The starting design is an antibody Fv that rests mainly through its heavy chain on a Pseudomonadota peptidase S24/S26A/S26B/S26C domain-containing protein.

Target: MLNIIKVQGNSMLPELTHGDFVVVSKLYRTLNVGDMVVAEHSTYACIIKRITQISKVKGLLLSGDNKSSISSHQIGWVSKDDIWGKVRLKVKS

Starting design: VH: QVQLVQSGSELKKPGASVKVSCKASGYTSAVSSMNWVRQAPGQGLEWMGWIRVMTDKTTYAQGFTGRFVFSLDTSVSTAYLQISSLKAEDTAVYYCARQDFPLDPTEPAPRDLDVWGQGTTVTVSS VL: DIQMTQSPSTLSASVGDRVTITCRASQSIENLLAWYQQKPGKAPKLLIYKADNLASGVPSRFSGSGSGTEFTLTISSLQPDDFATYYCQQTLSRLITFGQGTKLEIK

The two are predicted to dock like this:
């Protein structure tokens, strides 16, 4: 199923900026390095980031595209079960 | 503004079931949660758990992992709390409370509950 | 679970008084604490978020302070409308917990 969600932060600059929309799909077969995902996070509640590493044991390592975004160290490893969906389309406002 | 309107009061006998509804009006984000909170007569607030609107994934607080079921019907913007095998101890006011999450904050996101339903009184007596 | 303890359980005060209610967390929650006001027969209403930020429409006589494990809610000059029960809530964990409540009664 597809969801349209408003981006509220700038971690994915220059590709996404505050006020842009993303189309997010829960329907995917695989998650790969380079995919942009929406994920649940214990501290930040809900984040949009890019997968930079995949570990069978630890899960997914996520990073923003913007240098000033919260770091992968601050995010930590994210479980595959906490991925809400894969970003399929970006709609610039 | 989002408003939450709950179903009316219920009088039940022990062993019966009840299903409380919580309808959201106004625009709602898929990046959000619906929480259920119990308040027994003369007692404080007790968080029962939450359901994620986008994924239907639930988290139940300790003590609420058996007879209590959260569900959603997104076609009518309604969340449900079902309580089976009702006991006298289930007599309480049940609130729904909603939080919308900003996507991609840079600081820890607070989980305060800023939108509440009016509450549904469930009375269980023989 | 992060446990929240409020004190006092009941507080009697007069209109015009300055009152303070405290809330203690079992571990550091940084500034991630909310305060709620609840009147009999009504749903709780958010007063303060992130320890010291007033929610929309809340009178300026309400204020919050604290960080880490110890937090206070202060009403600088008590009004008749302020007699209610107050709850704190830690907002750090996805396993939400409330304090047990403080009932503010007219003296």
């Amino acid at each position: 199923m597809l969801n349209i969600i408003k981006v509220q932060g700038n971690s994915m600059l220059p590709e996404l900026t505050h006020g842009d929309f993303v189309v997010v799909s829960k329907l995917y077969r695989t998650l790969n390095v380079g995919d942009m995902v929406v994920a649940e996070h214990s501290t930040y509640a809900c984040i949009i980031k890019r997968i930079t590493q995949i570990s069978k044991v630890k899960g997914l390592l996520l990073s923003g595209d913007n240098k000033s975004s919260i770091s992968s160290h601050q995010i930590g490893w994210v479980s595959k079960d906490d991925i809400w969906g894969k970003v399929r389309l970006k709609v610039k406002s | 503004q989002v408003q939450l309107v709950q179903s009316g009061s219920e009088l039940k006998k022990p062993g019966a079931s009840v299903k409380v509804s919580c309808k959201a009006s106004g625009y709602t984000s898929a990046v959000s949660s619906m929480n259920w909170v119990r308040q027994a007569p003369g007692q404080g607030l007790e968080w029962m758990g939450w359901i994620r609107v986008m994924t239907d994934k639930t988290t139940y607080a300790q003590g609420f992992t058996g007879r209590f079921v959260f569900s959603l019907d997104t076609s009518v913007s309604t969340a449900y709390l079902q309580i089976s095998s009702l006991k006298a101890e289930d007599t309480a006011v049940y609130y729904c409370a909603r939080q919308d999450f900003p996507l991609d904050p840079t600081e820890p996101a607070p989980r305060d509950l800023d939108v509440w339903g009016q509450g549904t009184t469930v009375t269980v007596s023989s | 679970d992060i446990q929240m303890t409020q004190s006092p359980s009941t507080l009697s005060a007069s209109v015009g008084d300055r009152v303070t209610i405290t809330c203690r967390a079992s571990q550091s929650i940084e500034n991630l604490l909310a305060w709620y006001q609840q009147k009999p027969g009504k749903a709780p209403k958010l007063l303060i978020y992130k320890a010291d930020n007033l929610a929309s429409g809340v009178p300026s006589r309400f204020s919050g302070s604290g960080s880490g494990t110890e937090f206070t809610l202060t009403i600088s000059s008590l009004q008749p409308d302020d007699f209610a029960t107050y709850y704190c809530q830690q907002t750090l964990s996805r396993l939400i917990t409330f304090g047990q409540g403080t009932k503010l009664e007219i003296k």

Numbering is sequential along each chain, and binder residues are marked heavy or light. CDR-H3 runs along target residues 41 to 49, CDR-H1 and CDR-H2 gather around target Trp84, and light Arg94 reaches target Glu40 and Asp82. All structures and binding effects here are computed and would need confirming by experiment.

## Candidate 1

True or false: heavy Phe101Tyr with light Arg94Asn would boost affinity.

Result: False; predicted affinity goes down. Heavy Tyr101 keeps target Ala45 and adds Cys46, but light Asn94 gives up the salt bridges to target Glu40 and Asp82. Losing that positive charge may outweigh the added packing.

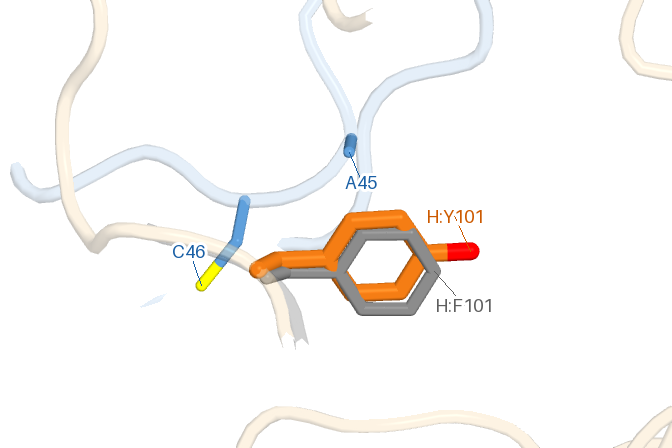
Heavy Phe101Tyr beside target Ala45 and Cys46, with the old side chain gray, the new one orange and target residues blue. These views use one predicted model apiece and draw its polar contacts as dashes; some don't hold up in repeat predictions, and the text doesn't count them.

## Candidate 2

Which way does binding move with heavy Leu103Tyr and Pro105Ser?

Result: Sharply downward, in the prediction. Heavy Leu103 nestles among target Ile5, Val7 and residues 46 to 48, while heavy Pro105 meets target Tyr44. The variant cannot be placed reliably; tyrosine may be too bulky for that hydrophobic patch.

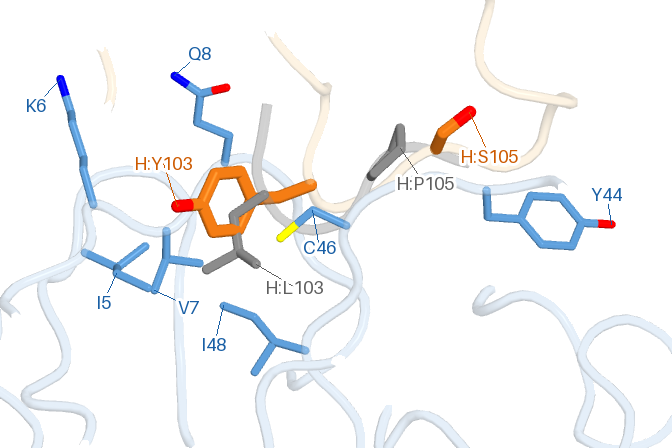
Heavy Leu103Tyr and Pro105Ser near target Ile5, Val7, Tyr44 and Ile48.

## Candidate 3

Should heavy Arg111Gln with light Arg94Ile count as a gain-of-binding variant?

Result: No, it is predicted to lose binding. Heavy Gln111 drops the hydrogen bonds to the target backbone at His41 and Ser42, and light Ile94 cannot form salt bridges. Either loss could be responsible.

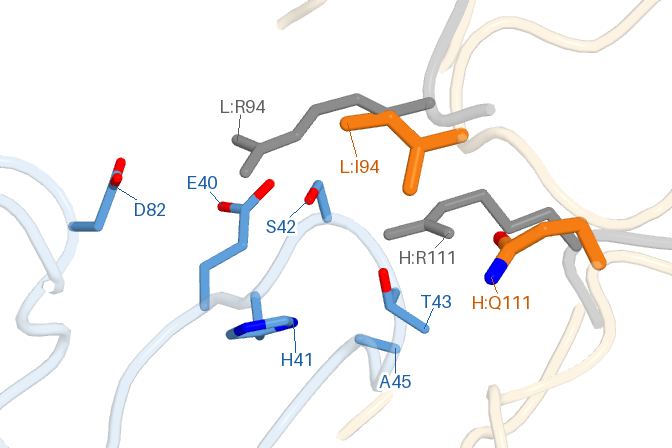
Light Arg94Ile and heavy Arg111Gln near target Glu40, His41, Ser42 and Asp82.

## Candidate 4

What do heavy Asp104Leu and Arg111Lys do to complex formation?

Result: It is predicted to be strongly disfavoured. In the parent, heavy Asp104 hydrogen-bonds to target Ser11 and pairs with Lys49. No dependable pose emerges, but a leucine side chain can do neither, and lysine may not reproduce arginine's hold on the target backbone.

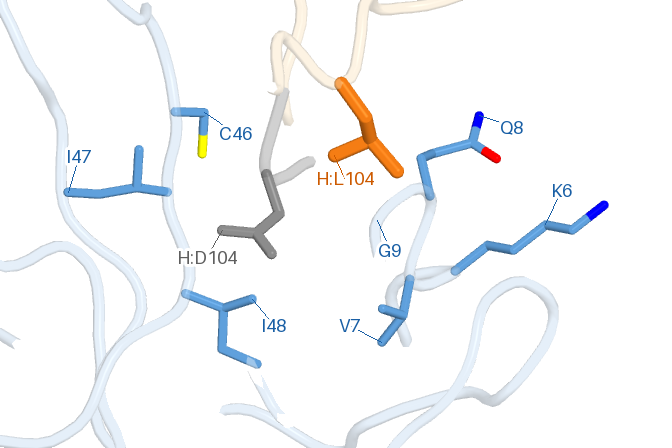
Heavy Asp104Leu, laid onto the parent's pose, near target Gln8, Gly9 and Ile48.

## Candidate 5

True or false: heavy Pro102Lys with Pro105Ser would raise affinity.

Result: True, predicted affinity goes up, and this becomes the parent. Heavy Lys102 rests against target Gln8, which proline only grazes, while heavy Ser105 loosens contact with target Tyr44. Heavy Asp104 switches a hydrogen bond from the backbone of target Ile48 to Asn10, and light Arg94 loses its bridge to target Asp82. Removing two prolines may let the loop settle better.

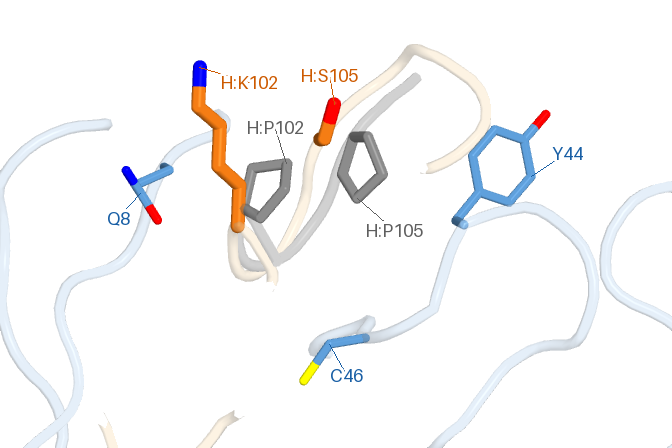
Heavy Pro102Lys and Pro105Ser beside target Gln8, Tyr44 and Cys46.

## Candidate 6

In which direction do heavy Met34Ile, Met54Val and Thr106Glu move binding?

Result: Upward; modelled binding improves, and all three are carried forward. Where threonine merely brushes target Tyr44, heavy Glu106 forms a salt bridge with target Lys49, lies against Ser69 and Ile70, and hydrogen-bonds to the Ile70 backbone. That is a plausible source of the gain, though not isolated. Heavy Val54 keeps only target Asn3 and Trp84, and heavy position 34 stays outside the interface.

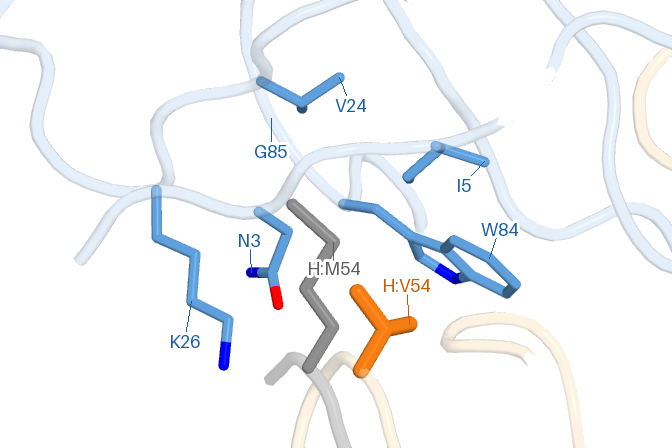
Heavy Met54Val near target Asn3, Ile5, Val24, Lys26 and Trp84.

## Candidate 7

Is heavy Arg52Lys with Arg111Ser a gain-of-binding variant?

Result: No, the predicted loss is large. Heavy Lys52 preserves the salt bridge to target Glu40 but leaves Trp84, and heavy Ser111 no longer reaches the target backbone. Arginine's length and broad, flat tip may matter at both sites.

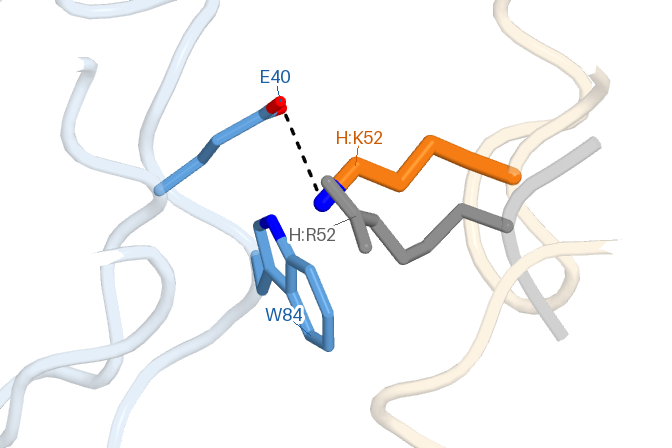
Heavy Arg52Lys beside target Glu40 and Trp84.

## Candidate 8

How does complex formation fare with heavy Leu103Met, Asp104Ile and Glu106Trp?

Result: It is predicted to suffer greatly. The new contacts are uncertain because the variant finds no reliable placement. Both carboxylates that pair with target Lys49 are gone, however, which is a likely cost.

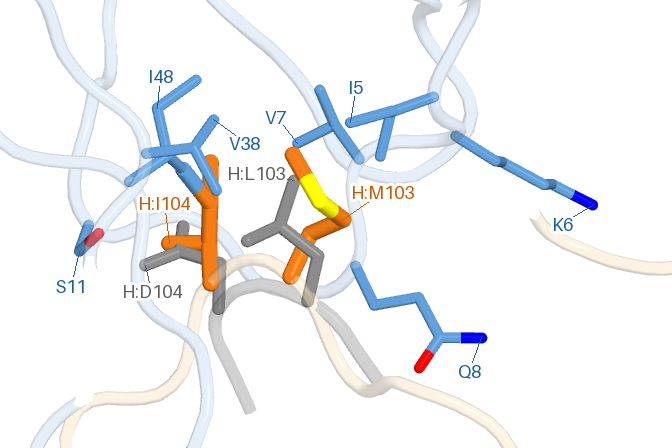
Heavy Leu103Met and Asp104Ile near target Ile5, Ser11, Val38 and Ile48.

## Candidate 9

True or false: heavy Val54Phe, Lys102Pro and Glu106Val would together boost affinity.

Result: False; computed affinity falls steeply. Heavy Phe54 adds contact with target Val24 and Lys26, and heavy Pro102 still meets target Gln8. Heavy Val106 loses the bonds to target Lys49 and the Ile70 backbone, and the extra packing apparently cannot compensate.

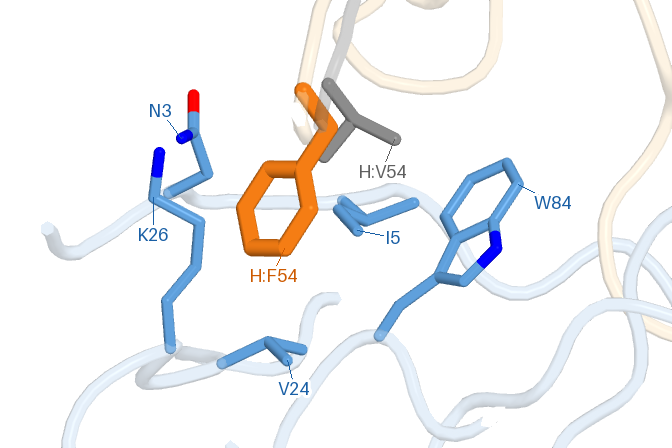
Heavy Val54Phe among target Asn3, Val24, Lys26 and Trp84.

## Candidate 10

Does binding move up or down with heavy Asp104Gln and Glu106Phe?

Result: Down; modelled binding deteriorates severely. There is no trustworthy pose to inspect. Glutamine can still hydrogen-bond, but neither replacement is charged, suggesting that polarity alone is not enough beside target Lys49.

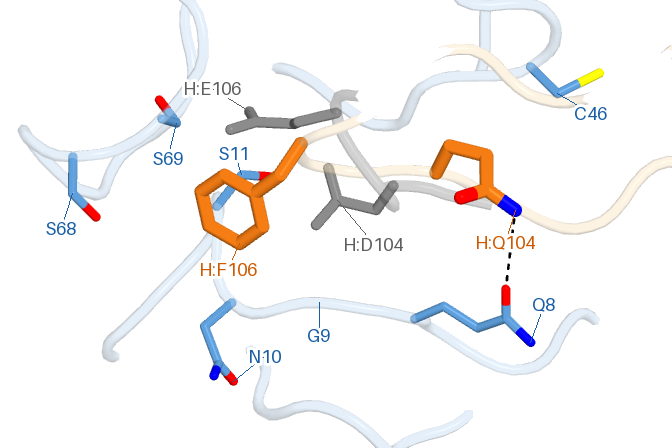
Heavy Asp104Gln and Glu106Phe near target Gly9, Asn10, Ser11 and Ser69.

## Candidate 11

Should heavy Val53Leu with Pro110Asp be considered a gain-of-binding variant?

Result: Yes, it gains predicted binding and becomes the parent. Neither position holds a lasting contact with the target, before or after. Heavy Leu103 leaves target Val7, and light Arg94 loses its bridge to target Glu40, so the contacts do not explain the gain.

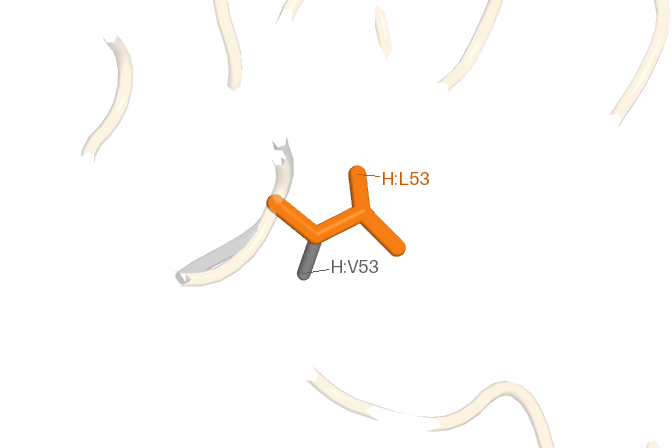
Heavy Val53Leu, with no target residue close enough to draw.

## Candidate 12

What happens to complex formation with heavy Asp104Ser and Pro108Arg?

Result: It is expected to be strongly disfavoured. Heavy Arg108 leans on target Thr43, as proline does. Heavy Ser104 still hydrogen-bonds to target Ser11 but loses Asn10, Ile48 and the Lys49 salt bridge, making it the likelier cause.

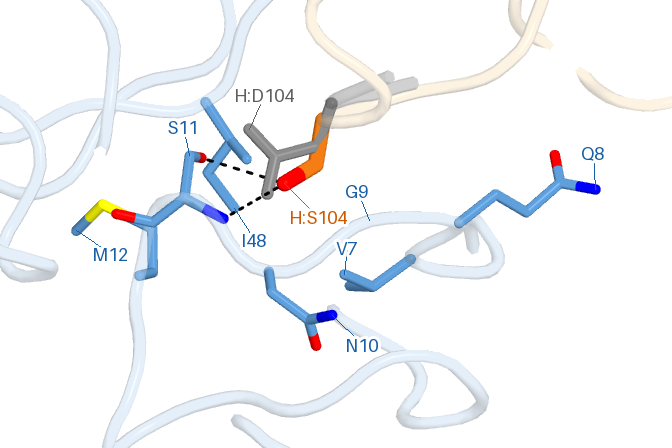
Heavy Asp104Ser near target Gly9, Asn10, Ser11 and Ile48.

## Candidate 13

True or false: heavy Trp50Leu with Asp104Glu would increase affinity.

Result: False; predicted affinity drops a long way. Heavy Glu104 keeps the bridge to target Lys49, but its hydrogen bonds to the target backbone shift from Asn10 and Ser11 to Cys46 and Ile48. Length may therefore matter alongside charge. Heavy Leu50 also loses a faint contact with target Glu40, and removing tryptophan could disturb the antibody itself.

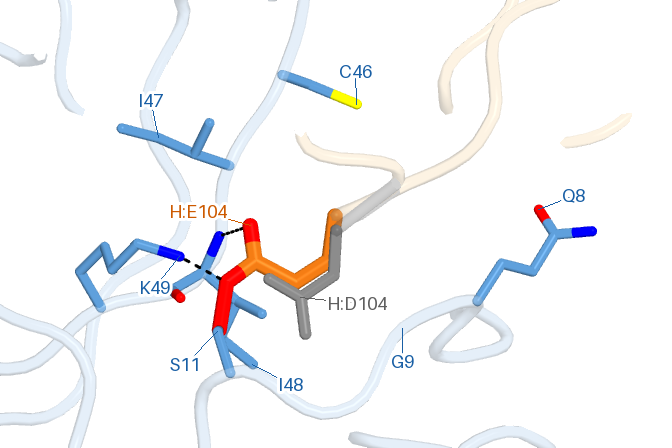
Heavy Asp104Glu beside target Ser11, Cys46, Ile48 and Lys49.

## Candidate 14

Which direction does binding take with heavy Arg52Thr and Arg111Glu?

Result: Downward, by a wide computed margin. Heavy Thr52 loses the bridge to target Glu40 and the packing against Trp84, while heavy Glu111 lets go of target His41, Ser42 and Ala45. Heavy Lys57 picks up target Glu40, seemingly without making up the difference.

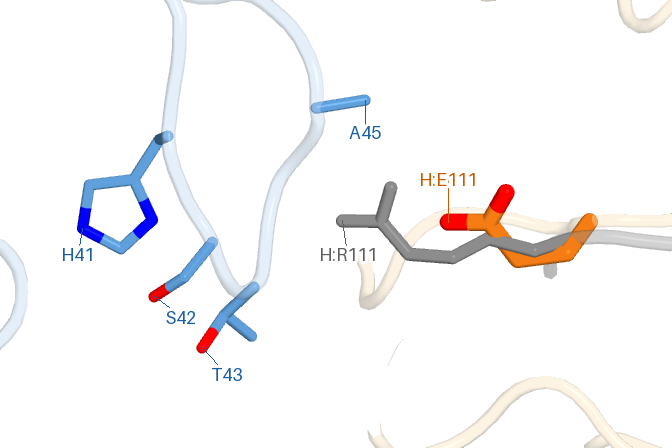
Heavy Arg111Glu near target His41, Ser42, Thr43 and Ala45.

## Candidate 15

Do heavy Thr55Leu and Leu103Ser make a gain-of-binding variant?

Result: No, it loses modelled binding. Heavy Leu55 keeps target Trp84 and adds Glu40. Heavy Ser103 trades packing against target Ile5, Val38 and residues 46 to 48 for hydrogen bonds to the Lys6 and Gln8 backbone, probably leaving the hydrophobic patch underfilled.

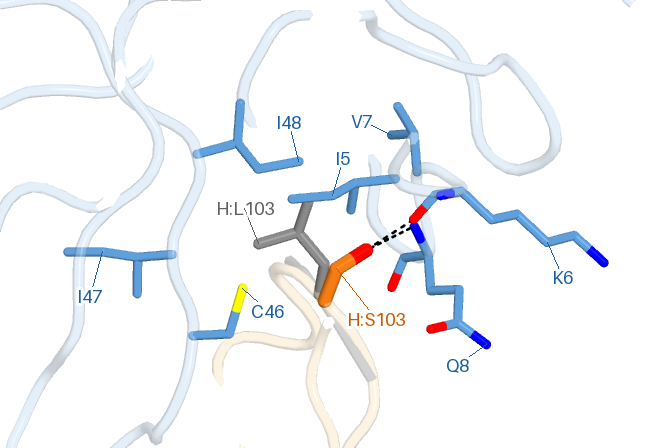
Heavy Leu103Ser among target Ile5, Lys6, Gln8 and Ile48.

## Candidate 16

How do heavy Asp104Ile and Glu106Asp affect complex formation?

Result: It is predicted to be far less favourable. Heavy Ile104 lies against target residues 7 to 9, Ser11 and Ile48 without aspartate's hydrogen bonds or salt bridge. The shorter heavy Asp106 retains target Lys49 but misses the Ile70 backbone bond. Packing seems a poor replacement for these polar interactions.

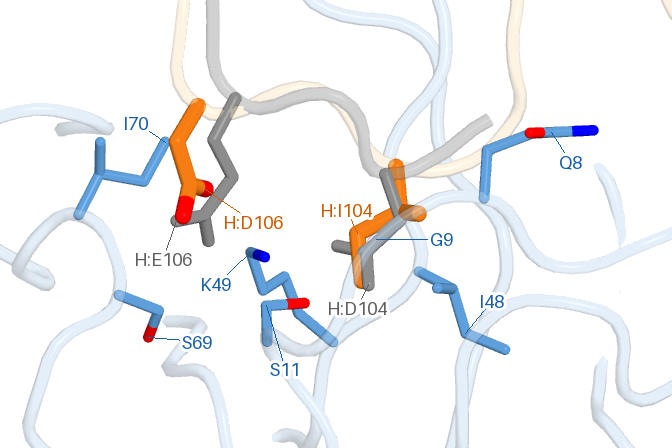
Heavy Asp104Ile and Glu106Asp near target Ser11, Lys49, Ser69 and Ile70.

## What the target wants

The best design is candidate 11, predicted to bind far better than the start. It carries the heavy substitutions Met34Ile, Val53Leu, Met54Val, Pro102Lys, Pro105Ser, Thr106Glu and Pro110Asp.

Final design: VH: QVQLVQSGSELKKPGASVKVSCKASGYTSAVSSINWVRQAPGQGLEWMGWIRLVTDKTTYAQGFTGRFVFSLDTSVSTAYLQISSLKAEDTAVYYCARQDFKLDSEEPADRDLDVWGQGTTVTVSS VL: DIQMTQSPSTLSASVGDRVTITCRASQSIENLLAWYQQKPGKAPKLLIYKADNLASGVPSRFSGSGSGTEFTLTISSLQPDDFATYYCQQTLSRLITFGQGTKLEIK

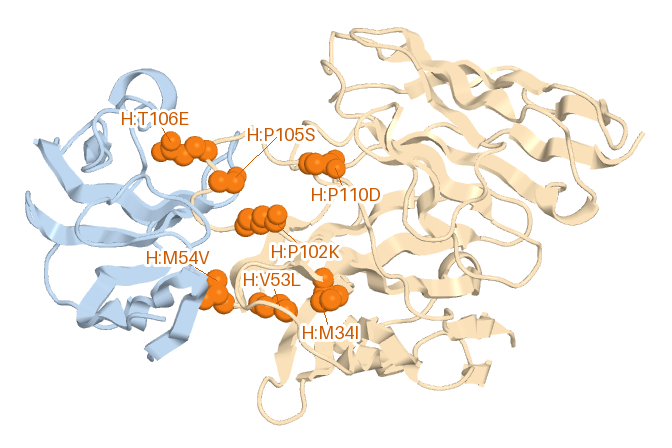
The final complex, with the target pale blue, the binder pale orange and side chains that differ from the start as orange spheres.

The predictions favour a CDR-H3 that offers two carboxylates to target Lys49: a short aspartate at heavy 104, which also bonds to target Asn10 and Ser11, and a glutamate at heavy 106, long enough to reach the target Ile70 backbone. They favour leucine at heavy 103 against the hydrophobic strands, arginine at heavy 52 for target Glu40 and Trp84, and arginine at heavy 111 for the backbone of target His41 and Ser42. Heavy Val31, Val54 and Thr55 complete the packing around target Trp84, and replacing the prolines at heavy 102, 105 and 110 accompanies predicted gains.

The predictions argue against neutralising or lengthening heavy Asp104, making heavy Glu106 hydrophobic, putting serine or tyrosine at heavy 103, or replacing either of those arginines. Variants lacking light Arg94 also fare worse, although its salt bridges are absent from the final interface. Every candidate combines substitutions, so each preference for a single position remains an inference.